This site on a Rieske (2Fe-2S) protein from the Bacteroidota/Chlorobiota group poses a mixed chemical problem: greasy side chains, acidic groups and exposed backbone lie close together. A binder, here a nanobody, must cover them while compensating for the water it displaces. All structures and binding effects below are computed rather than measured, and could be mistaken.

Target: MMNEATQKLCKVTELHESEGKRFIVNGEDIAVFKVGEKIHAIGNICPHQHAAAIYTGFIEDGHVYCPIHGWRFDLETGQKDSGNRGLKIYPVEIKNGHVWVTVENEEPHWKW

Starting nanobody: EVQLVESGGGLVQAGGSLRLSCVASGIDVSELFVAWYRQPPGNERDWVATINKDVTFYADSVKGRFTVSRDNAKNTLYLQMNSLEPEDTATYYCWDIRRHIWGQGTLVTVSS

Folding the sequences together gives this model.
Amino acid sequence: MMNEATQKLCKVTELHESEGKRFIVNGEDIAVFKVGEKIHAIGNICPHQHAAAIYTGFIEDGHVYCPIHGWRFDLETGQKDSGNRGLKIYPVEIKNGHVWVTVENEEPHWKW
Amino acid sequence: EVQLVESGGGLVQAGGSLRLSCVASGIDVSELFVAWYRQPPGNERDWVATINKDVTFYADSVKGRFTVSRDNAKNTLYLQMNSLEPEDTATYYCWDIRRHIWGQGTLVTVSS
């Protein structure tokens, strides 16, 4: 049994090519994209405007573009352009035609 | 080639309304990622509103007063501006986020 917040999101067939889908998992606002045969889970809050907008962004060359200011984030690393911190990347697994995401609500090392 | 042409600006009394148009050519407006920006006199361009996949986002300063919409048959994006205030005075632009294409702008002047 896993102690991580691994949760089933949807069937793979519910995800359409390069179209974002928004999920709230353990308080995390997550944008999920299917790009080719890969499924990516990335933070949905654009850091500049703090808007839940990433899932409505477009995909180009392995990046998602925020539809507000056109900032782009690498789908594999979450990095904005030249390596600045950007968006969180969440582990994704596909099991029996379903998409699963792991949300690591990492407690501070000083937790009770 | 993709072009965006704004129109509908003019002089309006405070409390009044205007509807701006952004006509797209060279691309279907349904596939366009477009934001409305405005540039007040002597200031930088400020984000106003975005529409993507029928999801809309608004700057706090215009929420409840402005509405962005799309008319696919006319290949046009609209910005309906209600309850206009003198601080809304600006040149308004539509911007294709993906292609970095700006329209020429349309001037809105709000007088008391």

Numbering runs sequentially along each chain, not by an antibody scheme. Residues are the binder's unless marked as the target's, and the CDRs are its binding loops. Each round applies swaps to the incumbent, the best design so far.

## Round 1

Phe33 in CDR1 rests against target Gly57 and Phe58, while Arg98 in CDR3 touches target Phe58 and forms a salt bridge with target Glu60. Can you order Phe33Gly + Arg98Leu without worrying about losing binding?

No, predicted binding drops, and the incumbent stays. No reliable complex emerges, perhaps because a ring and a charge pair vanish together.

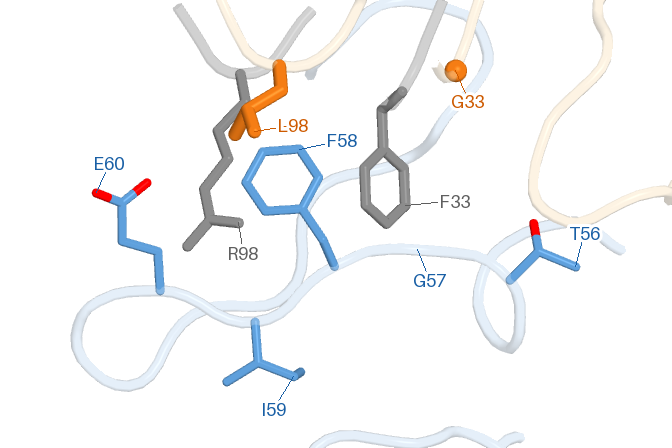
Phe33Gly + Arg98Leu near target Phe58 and Glu60, with old side chains gray, new ones orange and target residues blue. In every panel, a dashed line is a polar contact in that particular model; the text follows the consensus of the predictions, so the two can differ.

## Round 2

Asn52 in CDR2 hydrogen-bonds to the backbone of target Thr56, and Ile97 in CDR3 touches target Pro67. Would you keep Asn52Ala + Ile97Tyr or drop it?

Keep it; predicted binding improves, making this the incumbent. Ala52 meets target Pro67, Tyr97 covers target Phe58, Pro67 and Gly70, and Lys53 gains a bond to the backbone of target Gly57. Broader packing and a better-seated CDR2 may both contribute.

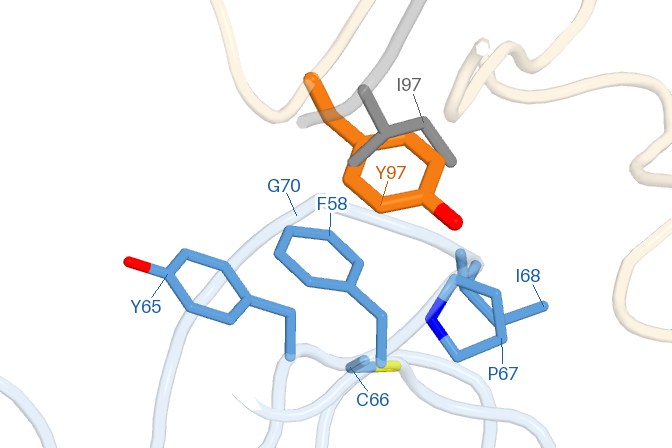
Ile97Tyr beside target Phe58, Pro67 and Gly70.

## Round 3

Phe33, Ala52 and CDR3's Trp95 touch target Phe58, Pro67 and His69 respectively, while CDR2's Phe57 covers target Ala53, Thr56 and Ile68. Should you worry that Phe33Pro + Ala52Glu + Phe57Leu + Trp95Glu might wreck binding?

Yes, binding is predicted to worsen sharply. The variant cannot be placed reliably. Removing three rings and adding two acids probably suits this largely nonpolar patch poorly.

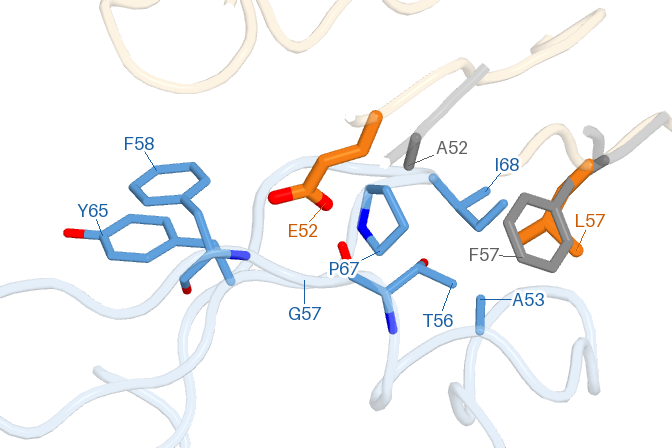
Phe57Leu + Ala52Glu laid onto the incumbent's pose, near target Thr56, Pro67 and Ile68.

## Round 4

Phe33 meets target Phe58, Trp95 meets target His69, and Tyr97 spans target Phe58, Pro67 and Gly70. Does Phe33Leu + Trp95Gln + Tyr97Gln make the binder stickier?

No, it is modelled as less sticky. Leu33 touches target Phe58 and Pro67, and Gln97 bonds to target backbone at Pro67 and Ile68, but Gln95 finds no steady partner. Tyr37 and Lys53 lose their backbone bonds. The losses, including aromatic surface, may outweigh the gains.

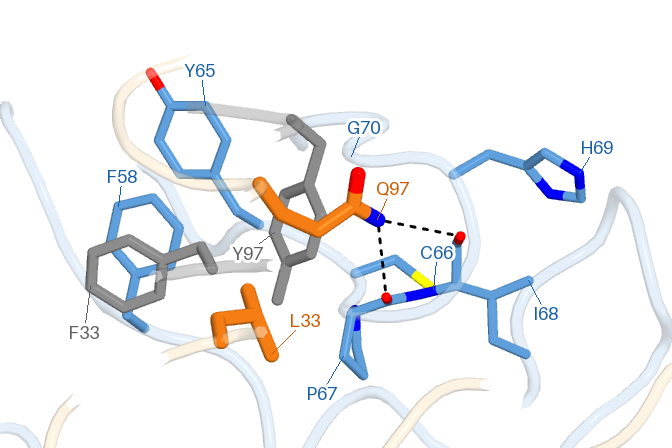
Tyr97Gln + Phe33Leu near target Phe58, Pro67 and Ile68.

## Round 5

Lys53 in CDR2 contacts target Thr56 and Gly57; Phe57 covers target Ala53, Thr56 and Ile68; Tyr97 spans target Phe58, Pro67 and Gly70. Is Lys53Arg + Phe57Tyr + Tyr97Gln a weaker or stronger partner?

Apparently neither, as predicted, so the incumbent stays. Arg53 bonds to target backbone at Ser18, Thr56 and Gly57, Tyr57 to target Thr56, and Gln97 to the backbone of target Cys66. Losses elsewhere, including Arg98's salt bridge, may cancel these gains.

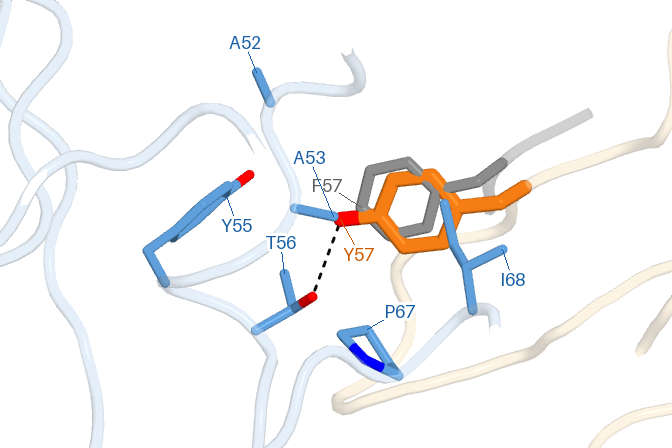
Phe57Tyr beside target Ala53, Thr56 and Ile68.

## Round 6

In CDR2, Thr50 bonds to the backbone of target Pro67, while Lys53 and Val55 touch target Thr56. Arg98 pairs with target Glu60. Is binding tighter, looser or the same with Thr50Trp + Lys53Gln + Val55Ser + Arg98Val?

Much looser, by prediction, with no dependable binding geometry. Tryptophan may crowd a snug position, and valine cannot replace the salt bridge.

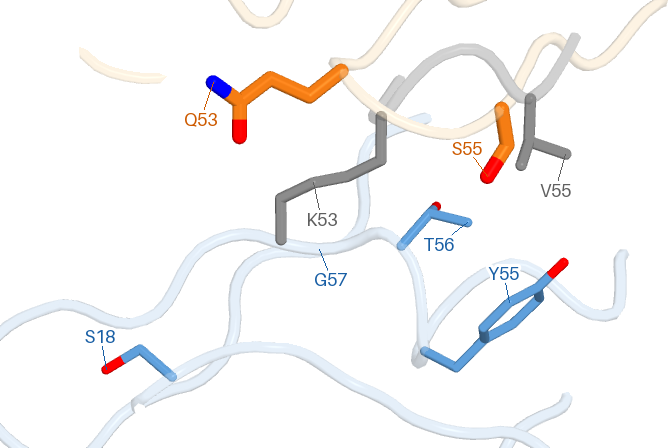
Lys53Gln + Val55Ser laid onto the incumbent's pose, near target Thr56 and Gly57.

## Round 7

Lys53 contacts target Thr56 and Gly57, Tyr97 covers target Phe58, Pro67 and Gly70, and CDR3's His100 has no steady partner. Can you order Lys53Arg + Tyr97Gln + His100Lys without fear of losing binding?

Yes, binding is expected to improve, and this becomes the incumbent. Arg53 bonds to target backbone at Ser18, Thr56 and Gly57 and lies against target Glu19, while Gln97 bonds to the backbone of target Ile68. Arginine's reach plausibly helps, but round 5 shares both swaps and Lys100 makes no lasting contact, so the difference is not clearly explained.

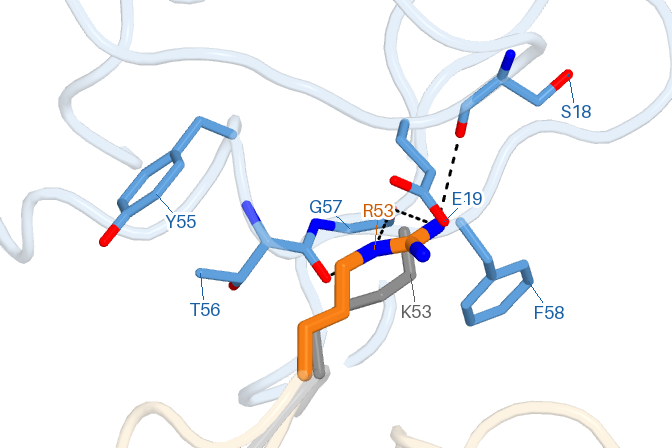
Lys53Arg near target Ser18, Glu19, Thr56 and Gly57.

## Round 8

Val29 and Val34 in CDR1 and Asp54 in CDR2 lack steady contacts, whereas Phe57 lies against target Ala52, Ala53, Thr56 and Ile68. Would you keep Val29Ile + Val34Leu + Asp54Gly + Phe57Tyr or drop it?

Keep it; modelled binding improves, and all four swaps carry forward. Tyr57 retains packing against target Ala53 and Ile68 while hydrogen-bonding to target Thr56 and the backbone of target Ala52. Its hydroxyl may help, though Tyr57 brings no net gain in round 5's combination, and the other swaps could act through loop shape.

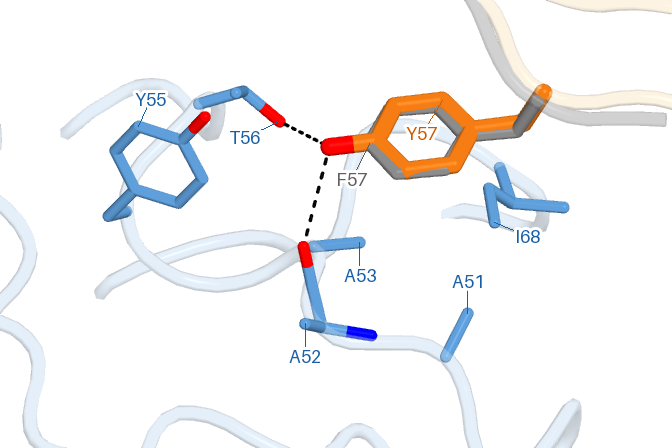
Phe57Tyr beside target Ala52, Ala53, Thr56 and Ile68.

## Round 9

Arg53 bonds to target Ser18, Thr56 and Gly57, and Tyr57 contacts target Ala52, Ala53, Thr56 and Ile68. Should you worry about Arg53Asn + Tyr57His?

Yes, predicted binding falls steeply. Asn53 merely touches target Thr56, and His57 keeps target Ala53 and Thr56 but loses its other partners. Both replacements seem too short to span the same surface.

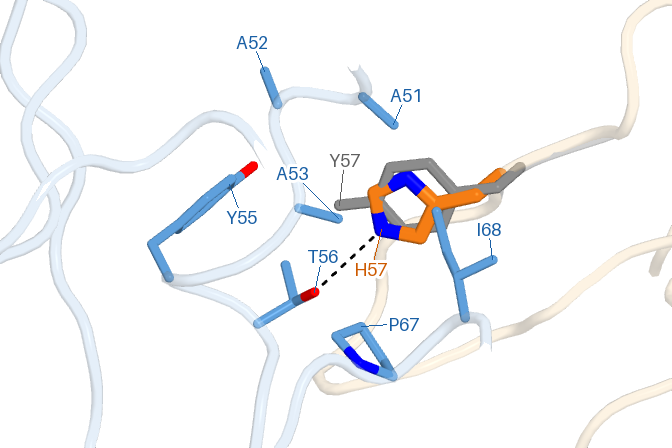
Tyr57His near target Ala53, Thr56 and Ile68.

## Round 10

Glu31 and Leu32 in CDR1 have no consistent contact with the target. Does Glu31Lys + Leu32Met make the binder stickier?

No, it is predicted to be about equally sticky, and the incumbent stays. Neither new residue engages the target, which probably explains why even a charge reversal is tolerated.

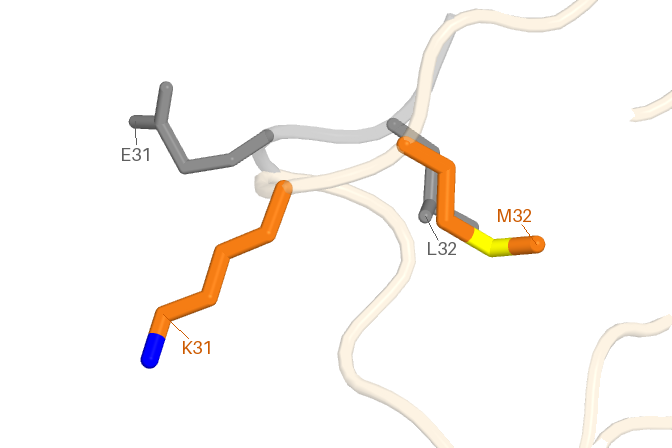
Glu31Lys + Leu32Met, with no target residue close enough to draw.

## Round 11

The binder's Ala52 nestles against target Thr56 and Pro67, while Tyr57 contacts target Ala52, Ala53, Thr56 and Ile68. Is Ala52Gly + Tyr57Thr a weaker or stronger partner?

Far weaker, the prediction suggests, with no convincing complex. Both swaps remove packing surface, and glycine may also loosen CDR2.

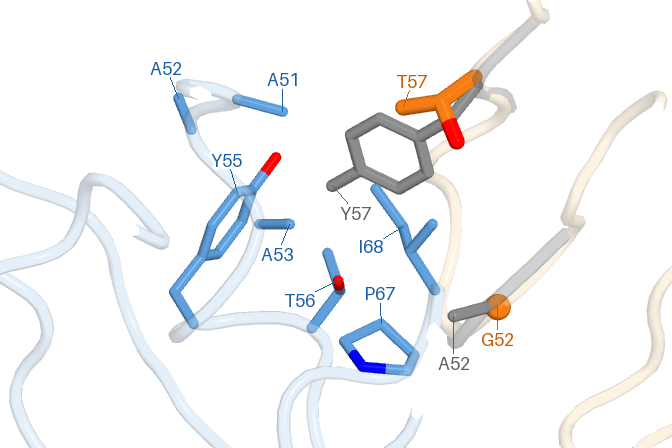
Tyr57Thr + Ala52Gly laid onto the incumbent's pose, near target Thr56, Pro67 and Ile68.

## Round 12

Phe33 covers target Gly57 and Phe58, Arg53 bonds to target Ser18, Thr56 and Gly57, and Tyr57 reaches across target Ala53, Thr56 and Ile68. What is your verdict on Phe33Ala + Arg53Ile + Tyr57Asn: tighter, looser or the same?

Far looser, as computed. No trustworthy pose shows the new contacts, but losing two rings and arginine's hydrogen bonds is a likely cause.

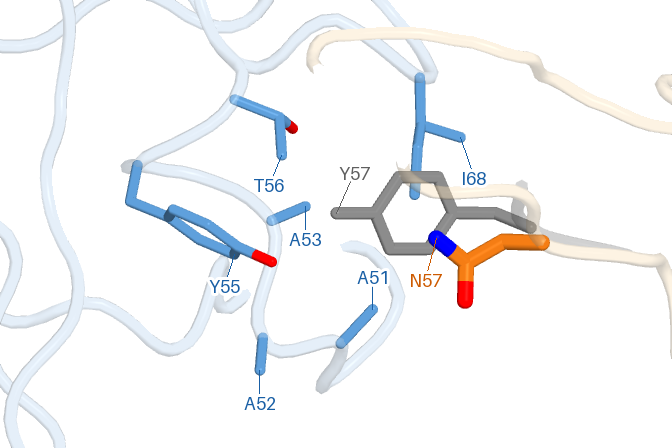
Tyr57Asn laid onto the incumbent's pose, near target Ala53, Thr56 and Ile68.

## Round 13

Phe33 touches target Gly57 and Phe58, Ala52 touches target Thr56 and Pro67, and Arg53 and Gln97 bond to target backbone, including Ser18 and Ile68 respectively. Can you order Phe33Tyr + Ala52Thr + Arg53Asn + Gln97Tyr without risking binding?

No, predicted binding drops heavily. Tyr33 keeps only target Phe58, Thr52 and Asn53 bond to the backbone of target Thr56, and Tyr97 packs broadly. Arg98 loses its backbone bond to target Ile59. Since Tyr97 is part of round 2's gain, losing Arg53 is a likelier culprit, as in round 9, though nothing isolates it.

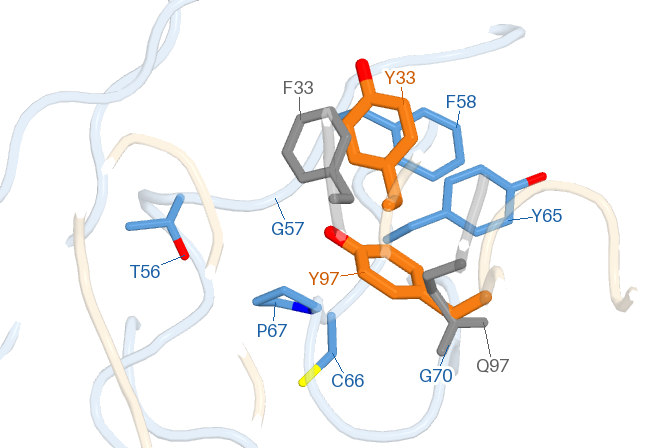
Gln97Tyr + Phe33Tyr near target Phe58, Cys66, Pro67 and Gly70.

## Round 14

Thr50 sits against target Pro67, and Arg98 engages target Phe58, Ile59 and Glu60. Would you keep Thr50Phe + Arg98Asn or drop it?

Drop it; predicted binding suffers badly, and the binder's placement becomes uncertain. As in round 6, bulk at 50 accompanies a lost salt bridge, so either could be responsible.

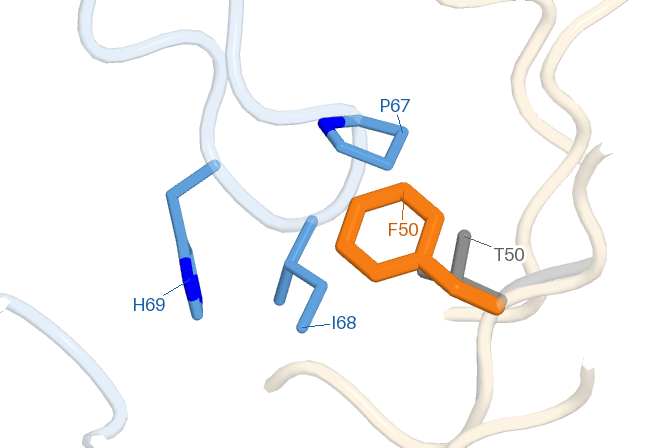
Thr50Phe laid onto the incumbent's pose, near target Pro67, Ile68 and His69.

## Round 15

Thr50 and Ala52 touch target Pro67, while Arg53 and Arg98 lie against target Glu19 and Glu60 respectively. Is there reason to fear that Thr50Asp + Ala52Arg + Arg53Ser + Arg98Glu harms binding?

Yes, binding is predicted to worsen greatly, with no credible docking. Glu98 probably repels target Glu60, and charges beside the target's proline may be costly to bury.

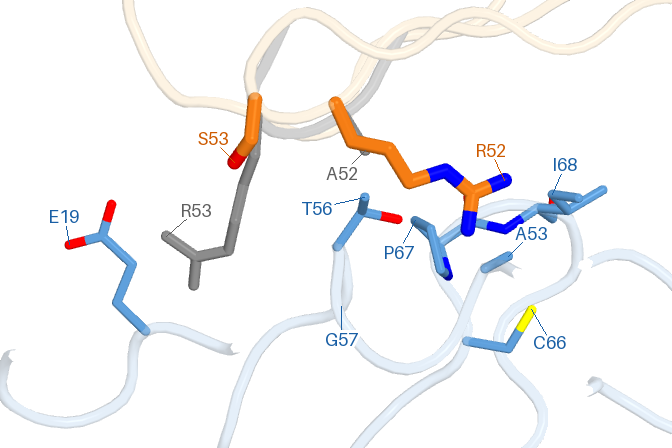
Arg53Ser + Ala52Arg laid onto the incumbent's pose, near target Glu19, Thr56 and Pro67.

## Round 16

Phe33 covers target Gly57 and Phe58, Thr50 meets target Pro67, Tyr57 spans target Ala53, Thr56 and Ile68, and Arg98 pairs with target Glu60. Does Phe33Met + Thr50Ile + Tyr57Leu + Arg98Ser make the binder stickier?

No, it is modelled as far less sticky and has no well-defined pose. Greasy side chains alone seem unable to replace the rings, hydrogen bonds and charge removed.

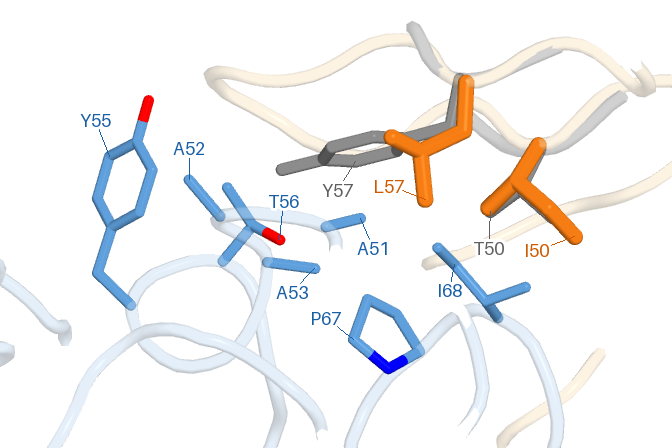
Tyr57Leu + Thr50Ile laid onto the incumbent's pose, near target Thr56, Pro67 and Ile68.

## What the predictions favor

The best design is round 8's, predicted to bind far better than the start. It carries Val29Ile + Val34Leu + Asn52Ala + Lys53Arg + Asp54Gly + Phe57Tyr + Ile97Gln + His100Lys.

Final nanobody: EVQLVESGGGLVQAGGSLRLSCVASGIDISELFLAWYRQPPGNERDWVATIARGVTYYADSVKGRFTVSRDNAKNTLYLQMNSLEPEDTATYYCWDQRRKIWGQGTLVTVSS

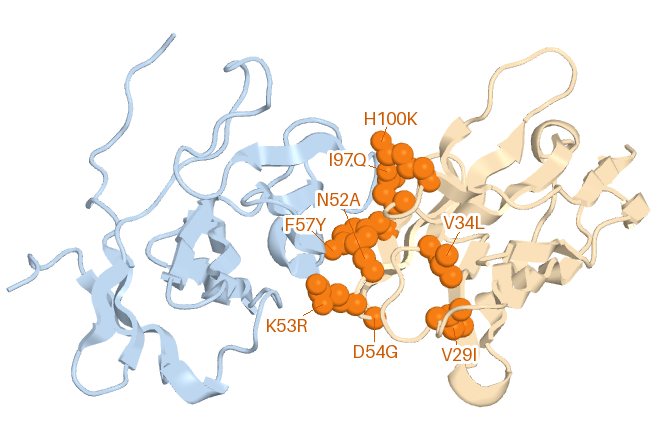
The final complex, with the target pale blue, the binder pale orange and side chains that differ from the start as orange spheres.

Because swaps always come in groups, each position's preference is an inference. In CDR2, the predictions favor small residues at 50 and 52 against target Pro67, arginine at 53 to reach exposed target backbone, and an aromatic ring at 57, with tyrosine both covering target Ile68 and bonding to target Thr56. Elsewhere they favor Phe33 against target Phe58 and Arg98 opposite target Glu60. Position 97 accepts tyrosine or glutamine, the latter bonding to target backbone. Val55 adds packing against target Thr56, as does the never-varied framework Trp47 against target Gln49, Ile68 and His69.

Positions 31 and 32 appear tolerant. The predictions argue against shrinking the rings at 33 and 57, putting bulk or charge at 50 and 52, or giving up the arginines at 53 and 98.